Engineer: The target is a DNA alkylation repair protein from Anoxynatronum, possibly a single domain of it, and the binder is a 69-residue minibinder.

Target sequence: MGKKILRCTIVPAEISLPSDILEIADILLMDQDDLVRKGYGWMLKAASEAHQQEIHDYVMKRKTEMPRTSLRYAIEKMPKELKAAAMEK

Starting binder: MSAEEKLQKIYDKVSKKIKNPEDKEKAEKAHKKLMKIAEKSKKSEALEDLENGIMIEVLEADKKERRKQ

Structure prediction before any mutation:
């Protein structure tokens, strides 16, 4: 049983970095505090500069649960096609 | 230095500058949540960035409120 390796040497090796960021975001996902929501939204935004597809996939899986404040921050720098998909619903 | 110690240093540095009790409370609440994550997280750099960003946001809001007085 073989899995396709998405971590090839041509793509930056930072693919493993998003897992820590995503874990933190999951822990804080439903937090009611506006500062916390903005904070992890900024964190996702920063990660999206090097890991856009992974952050977008994460957002898409959680967009119905994620506060709109956090979602808007996370996708701020993405192309409008990706933004539109994330904002839908 | 542990993730917890790094977060505490950031918090201590910024919280001293916050004057409004309401803003101190907001900073403390957020800090405590991040400390709990730091106990279990292997990666402190993301938490440090998060702590720093939140604390500065509160401090900026606190300074803005003081200008209204």
């Amino acid at each position: 049983m073989g899995k396709k390796i998405l971590r090839c040497t041509i793509v930056p090796a930072e693919i493993s970095l998003p897992s820590d960021i995503l874990e933190i975001a999951d822990i804080l996902l439903m937090d009611q505090d506006d500062l916390v929501r903005k904070g992890y939204g900024w964190m996702l935004k920063a990660a999206s500069e090097a890991h856009q597809q992974e952050i977008h996939d994460y957002v898409m899986k959680r967009k119905t649960e994620m506060p709109r404040t956090s979602l808007r921050y996370a996708i701020e720098k993405m192309p409008k096609e990706l933004k539109a998909a994330a904002m839908e619903k | 230095m542990s993730a917890e110690e790094k977060l505490q240093k950031i918090y201590d540095k910024v919280s001293k500058k916050i004057k409004n009790p309401e803003d101190k409370e907001k900073a403390e609440k957020a800090h405590k949540k991040l400390m709990k994550i730091a106990e279990k997280s292997k990666k402190s750099e993301a938490l440090e960035d998060l702590e720093n960003g939140i604390m500065i946001e509160v401090l900026e809001a606190d300074k803005k409120e003081r200008r209204k007085q």

How does this design sit?

Analyst: Binder helices 2 and 3 lie against a helical patch of the target. From helix 2, K33 forms a salt bridge with target D31, and I37 rests on target I27 and L28. The binder's loop residue K43 meets target D20. Along helix 3, L47 touches target I24, L50 covers target G39, and I54, E57 and V58 gather around target L35. All structures and effects described here are computer predictions, not measurements.

Engineer: What does the first step, L50R+E57A, do?

Analyst: Binder L50 covers target G39, while E57 touches target L35 and W42 and pairs with K38. The modelled interaction gets much weaker, and the binder has no reliable placement. Burying a charge or losing the salt bridge could each be responsible.

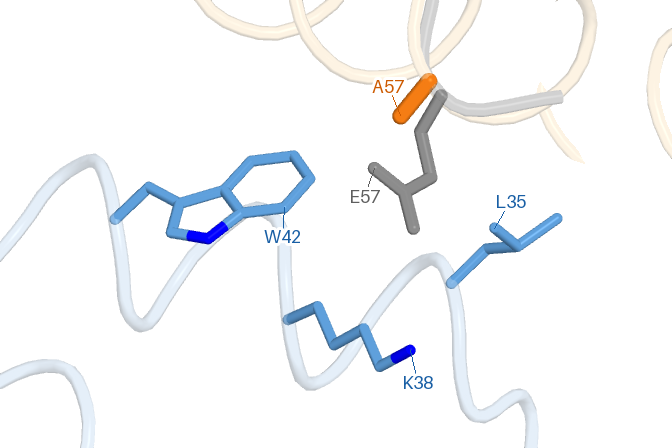
E57A overlaid on the earlier pose near target L35, K38 and W42, with the old side chain gray, the new one orange and target residues blue. In every panel, a dashed line is a polar contact in that particular model; the text follows the consensus of the predictions, so the two can differ.

Engineer: And K13E+G53Y, also from the starting design?

Analyst: Binder K13 has no stable target contact, and G53 only grazes target W42. This comes out far ahead in the prediction and becomes the running best, on which the next step builds. The pose shifts, with Y53 lying against target G39 and W42 and binder L50 reaching target M43. Since E13 stays off the interface, the ring filling a gap is the likelier cause, though neither mutation is tested alone.

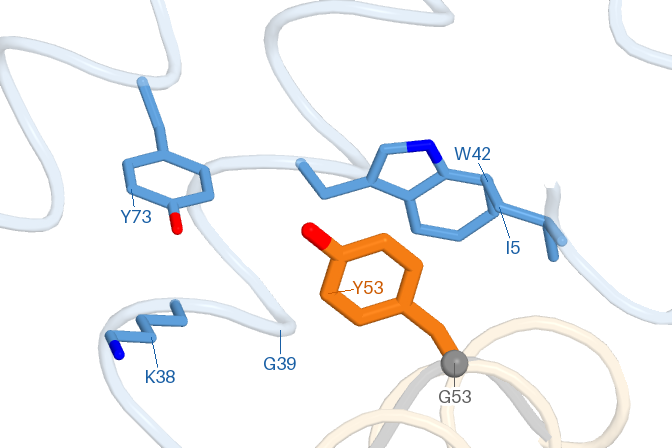
G53Y near target G39 and W42, with the old binder overlaid on the new pose.

Engineer: What happens with N52G+Y53G?

Analyst: Binder N52 skims target I5, R7 and C8, and Y53 rests on target G39 and W42. The predicted effect is strongly negative. In a shifted pose, G52 holds no contact and G53 hardly reaches target W42. Losing the ring probably reopens the gap, and adjacent glycines may loosen the helix.

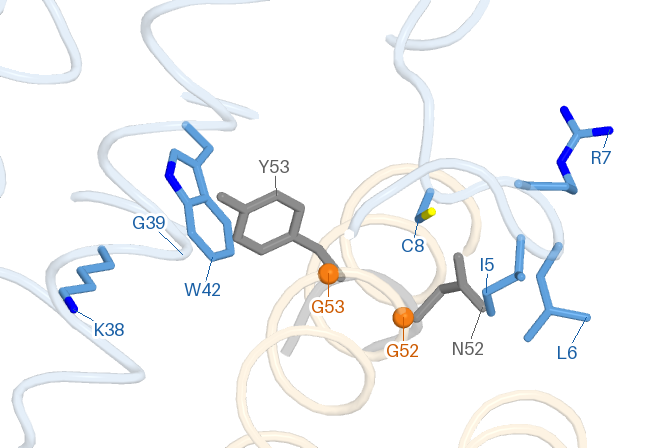
N52G+Y53G beside target I5, R7, C8, G39 and W42.

Engineer: How about L47A+Y53L?

Analyst: Binder L47 leans on target I24, and Y53 on target G39 and W42. The pair falls far behind in the prediction. A47 loses target I24, while L53 keeps target W42 but not G39. Both replacements are hydrophobic, so the trouble may be size and shape.

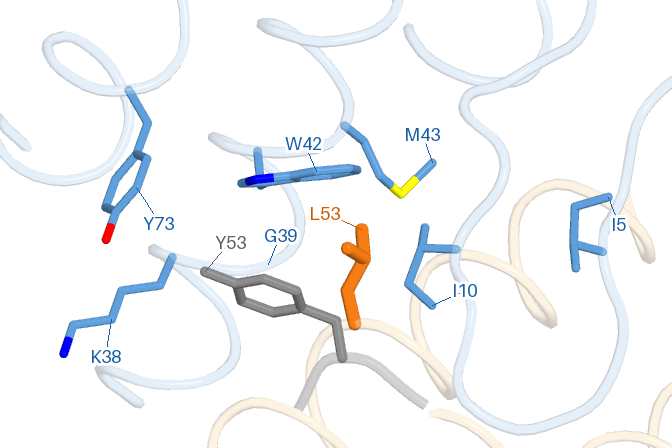
Y53L among target G39, W42 and M43.

Engineer: On helix 2, what about K33Q+L34F?

Analyst: Binder K33 has its salt bridge to target D31, and L34 just brushes target L28. The modelled interaction weakens sharply. The binder moves, Q33 hydrogen-bonds to target D31, and both new residues touch target V36. A neutral hydrogen bond may not replace the charge pair, or the phenylalanine may push the helix aside.

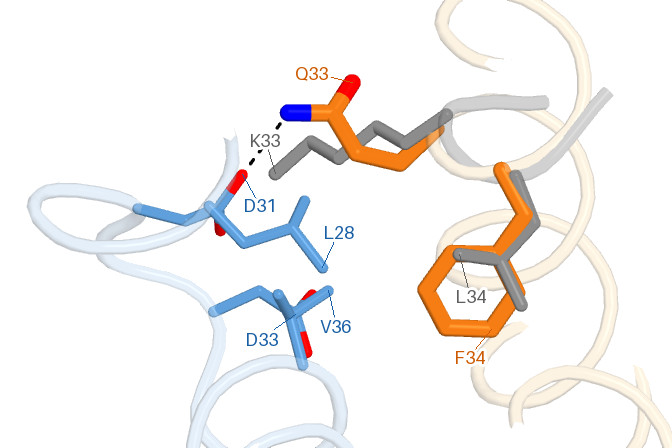
K33Q+L34F with target L28, D31, D33 and V36.

Engineer: What comes of E45D+N52M?

Analyst: Binder E45 sits near the like charge of target E14, and N52 lightly meets target I5, R7 and C8. The modelled interaction gets stronger, so both mutations join the running best. Neither new residue holds a target contact, but the pose adjusts: binder L50 trades target M43 for Y40, Y53 trades target G39 for M43, and I54 gains target V36. The shorter aspartate may ease repulsion, although its share cannot be separated from the methionine's.

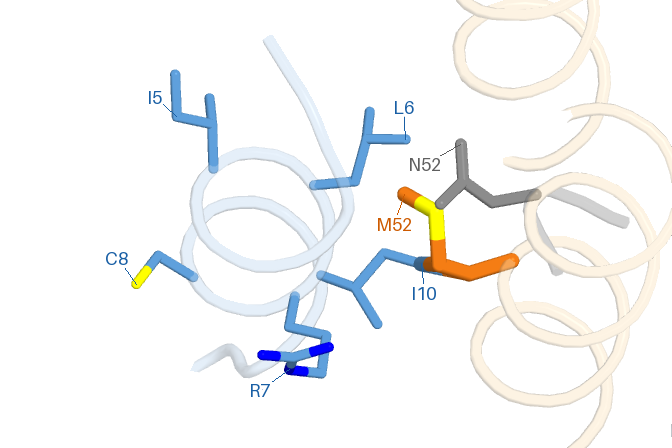
N52M near target I5, R7 and C8.

Engineer: From there, how does E57R+K63L fare?

Analyst: Binder E57 now nestles against target K38, W42 and Y73, with a hydrogen bond to that tyrosine, while K63 has no regular partner. The result is far behind in the prediction, with no trustworthy pose. Placing a positive charge beside target K38 is a plausible cause.

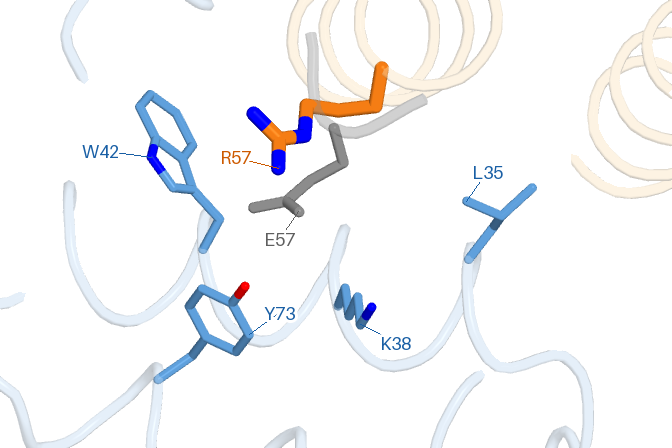
E57R with target L35, K38, W42 and Y73.

Engineer: And A46Y+M52F?

Analyst: Binder A46 fits against target D20 and I21, whereas M52 has no lasting contact. The predicted effect is large and negative. Y46 adds target T9 and P18, and F52 finds target L6 and R7, but the binder shifts, separating its L50 from target Y40 and its Y53 from target M43. The rings seem to gain peripheral contacts at the expense of central ones.

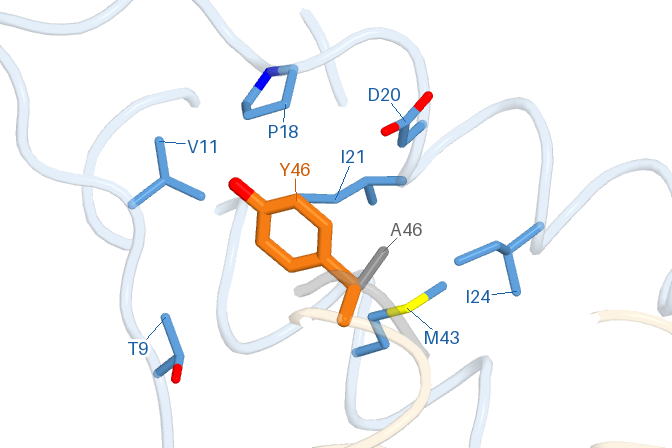
A46Y beside target T9, P18, D20 and I21.

Engineer: What does D45M+Y53G give?

Analyst: Binder D45 has no firm contact, and Y53 lies on target W42 and M43. The modelled interaction becomes far weaker. M45 reaches target E14, but G53 holds nothing, and binder I56 and E57 also lose target W42. That suggests the tyrosine supports its neighbours' packing too.

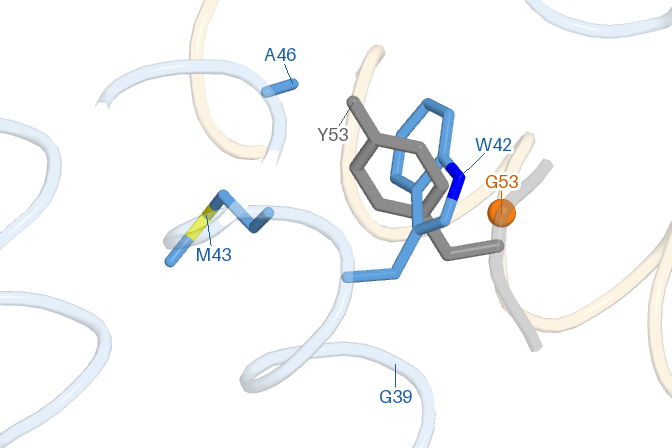
Y53G opposite target G39, W42, M43 and A46.

Engineer: How does V14M+A30I compare?

Analyst: Binder V14 is off the interface, and A30 only grazes target V36. This variant trails the running best by a wide margin in the prediction. M14 remains uninvolved, while I30 presses on target D33, L35 and V36. The pose changes and binder K43 loses target E23 and I24, so added bulk here may lever the loop away.

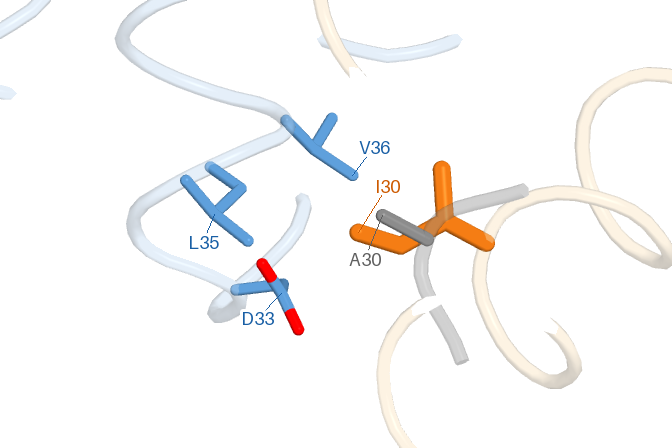
A30I next to target D33, L35 and V36.

Engineer: What about K43L+E60Y?

Analyst: Binder K43 lies along target D20, E23 and I24, forming salt bridges with the acids, and E60 has no consistent partner. The predicted effect is negative. L43 touches the same residues without pairing charges, Y60 meets target K3, and the pose shifts. The lost salt bridges probably matter, even with the local packing preserved.

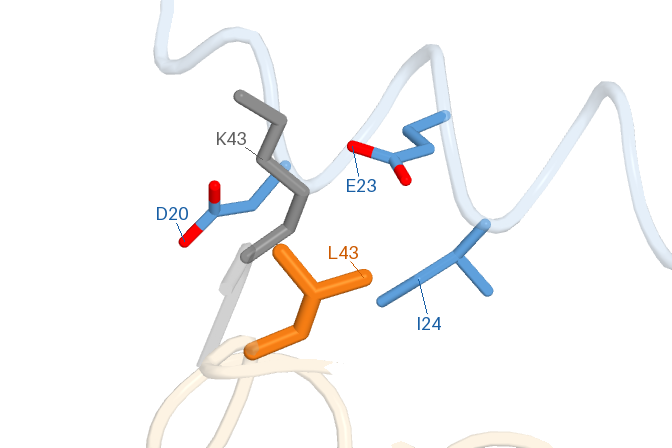
K43L with target D20, E23 and I24.

Engineer: Where does A46Y+E48F land?

Analyst: Binder A46 sits against target D20 and I21, and E48 makes no sustained contact. The design lands far behind in the prediction. Y46 extends to target I10 and P18, F48 finds no partner, and the shifted binder loses K43's hold on target E23 and I24. Both steps with tyrosine at 46 disturb the pose, which hints that space there is limited.

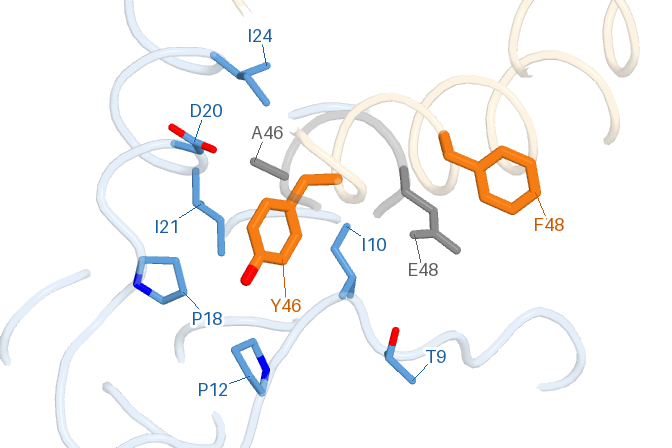
A46Y+E48F near target I10, P18, D20 and I21.

Engineer: And K43Y+E48D?

Analyst: Binder K43 pairs with target D20 and E23 and touches I24, while E48 is unengaged. The modelled interaction gets much weaker. Neither Y43 nor D48 keeps in touch with the target, so the loop gives up both charge pairing and packing. That may be why the drop exceeds the one in the K43L step.

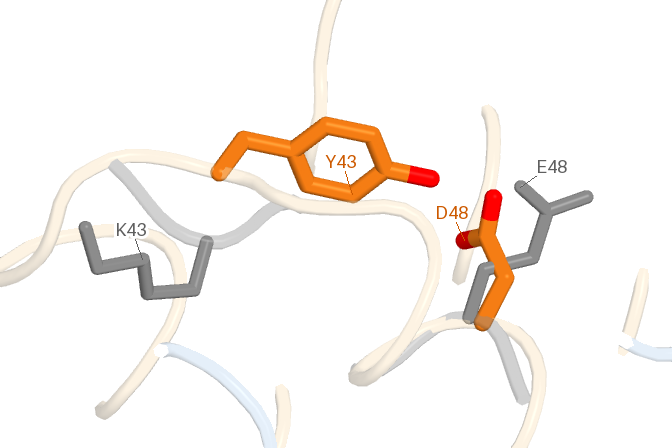
K43Y+E48D with the old binder overlaid on the new pose and no target residue near enough to draw.

Engineer: What is the effect of Y53G+K63R?

Analyst: Binder Y53 covers target W42 and M43, and K63 has no stable contact. The predicted effect is heavily negative. G53 scarcely meets target W42, which binder I56 and E57 again lose. R63 keeps its charge and stays off the interface, so the missing ring is the likely cause.

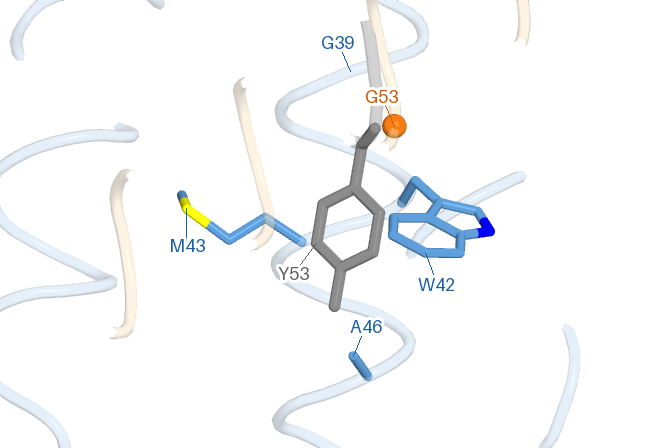
Y53G facing target W42 and M43.

Engineer: How does D45L+E60L turn out?

Analyst: Neither binder D45 nor E60 holds on to the target. Even so, the variant comes out far behind in the prediction, without a dependable pose. The contacts do not explain this.

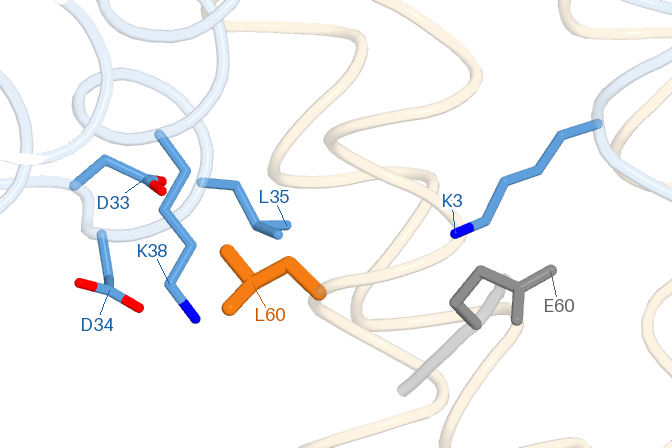
E60L overlaid on the earlier pose near target K3, D34 and K38.

Engineer: What about A30R+A46D?

Analyst: Binder A30 brushes target V36, and A46 abuts target D20 and I21. The modelled interaction is far weaker, and the binder's placement is uncertain. Aspartate may be repelled by target D20, and arginine may be too bulky for position 30.

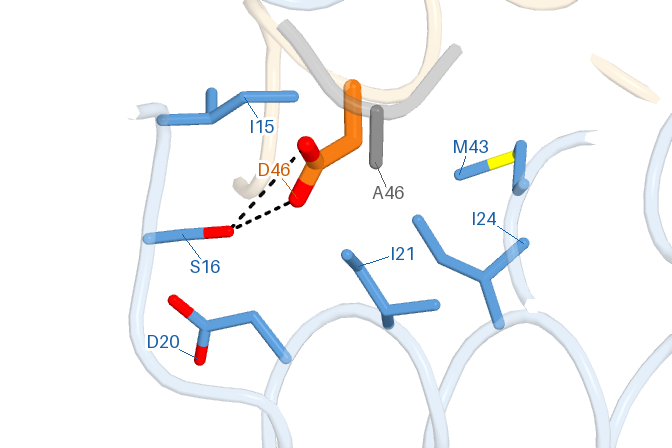
A46D among target D20, I21 and I24.

Engineer: And K43Y+L50R?

Analyst: Binder K43 bridges to target D20 and E23, and L50 rests on target G39 and Y40. The prediction puts this far behind, with no settled pose. Each mutation has appeared in another unfavorable pair, and both L50R variants lack a reliable placement, which suggests that this snug, uncharged site tolerates arginine poorly.

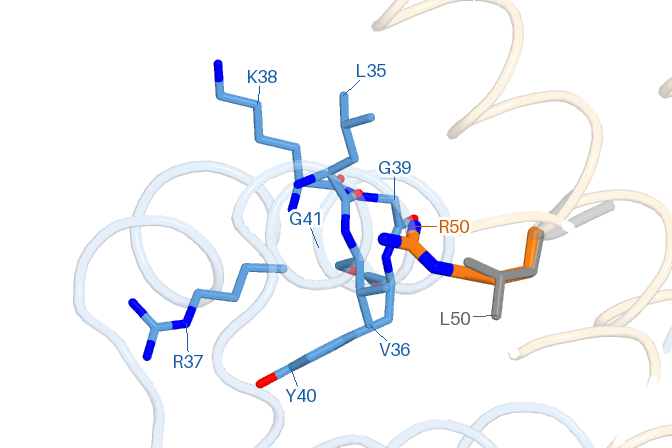
L50R overlaid on the earlier pose beside target K38, G39 and Y40.

Engineer: What does S15M+V58A do?

Analyst: Binder S15 has no regular target contact, and V58 leans on target L35. The predicted effect is positive, and this becomes the running best. A58 still touches target L35, and M15 stays off the interface. Binder L50 regains target M43 while I54 loses target V36. Alanine may let the helix seat better, and both replacements favor helix formation, but neither can be credited alone.

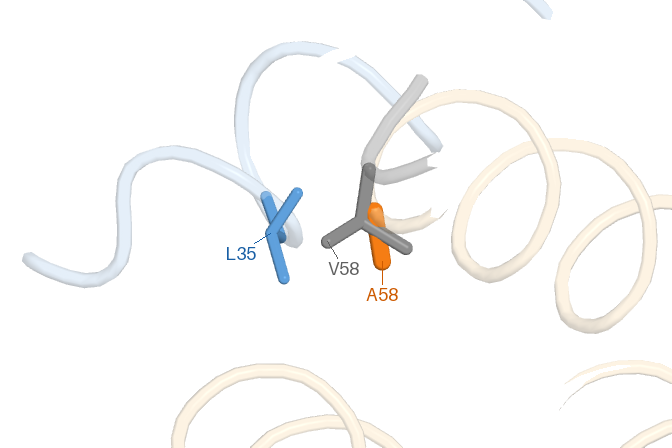
V58A against target L35.

Engineer: How does I54Q+I56V fare on that design?

Analyst: Binder I54 rests on target L35, and I56 on target W42. The modelled interaction gets weaker. V56 retains target W42, but Q54 only skims target L35, V36 and G39. A polar amide probably suits that hydrophobic patch less well, though the smaller valine may contribute.

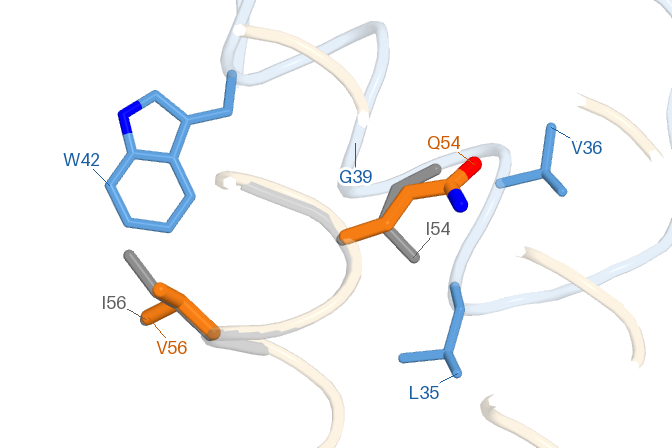
I54Q+I56V near target L35, V36, G39 and W42, with the old binder overlaid on the new pose.

Engineer: Which design is best overall?

Analyst: The one carrying K13E+S15M+E45D+N52M+G53Y+V58A. It comes out far ahead of the start, with a confidently predicted interface.

Final binder: MSAEEKLQKIYDEVMKKIKNPEDKEKAEKAHKKLMKIAEKSKKSDALEDLEMYIMIEALEADKKERRKQ

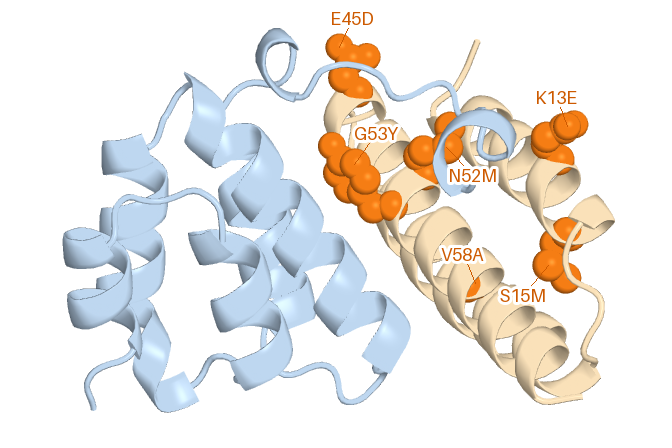
The whole final complex, with the target pale blue, the binder pale orange and side chains that differ from the start as orange spheres.

Engineer: So what does this target want from a binder?

Analyst: The predictions favor a hydrophobic face on binder helix 3, centred on a tyrosine at 53 against target W42 and M43. Around it, they favor leucine at 50 over target G39, Y40 and M43, leucine at 47 on target I24, and isoleucines at 54 and 56 on target L35 and W42 respectively. Alanine suffices at 58. Binder I37 extends the face to target I27 and L28, though it is never varied.

At the edges, they favor lysine at 33 for target D31, lysine at 43 near target D20 and E23, and glutamate at 57 beside target K38 and Y73. They disfavor glycine at 53, arginine at 50 or 57, glutamine at 54, larger residues in place of the alanines at 30 and 46, and loss of those lysines. Because the mutations come in pairs, each preference is an inference, best supported for the ring at 53.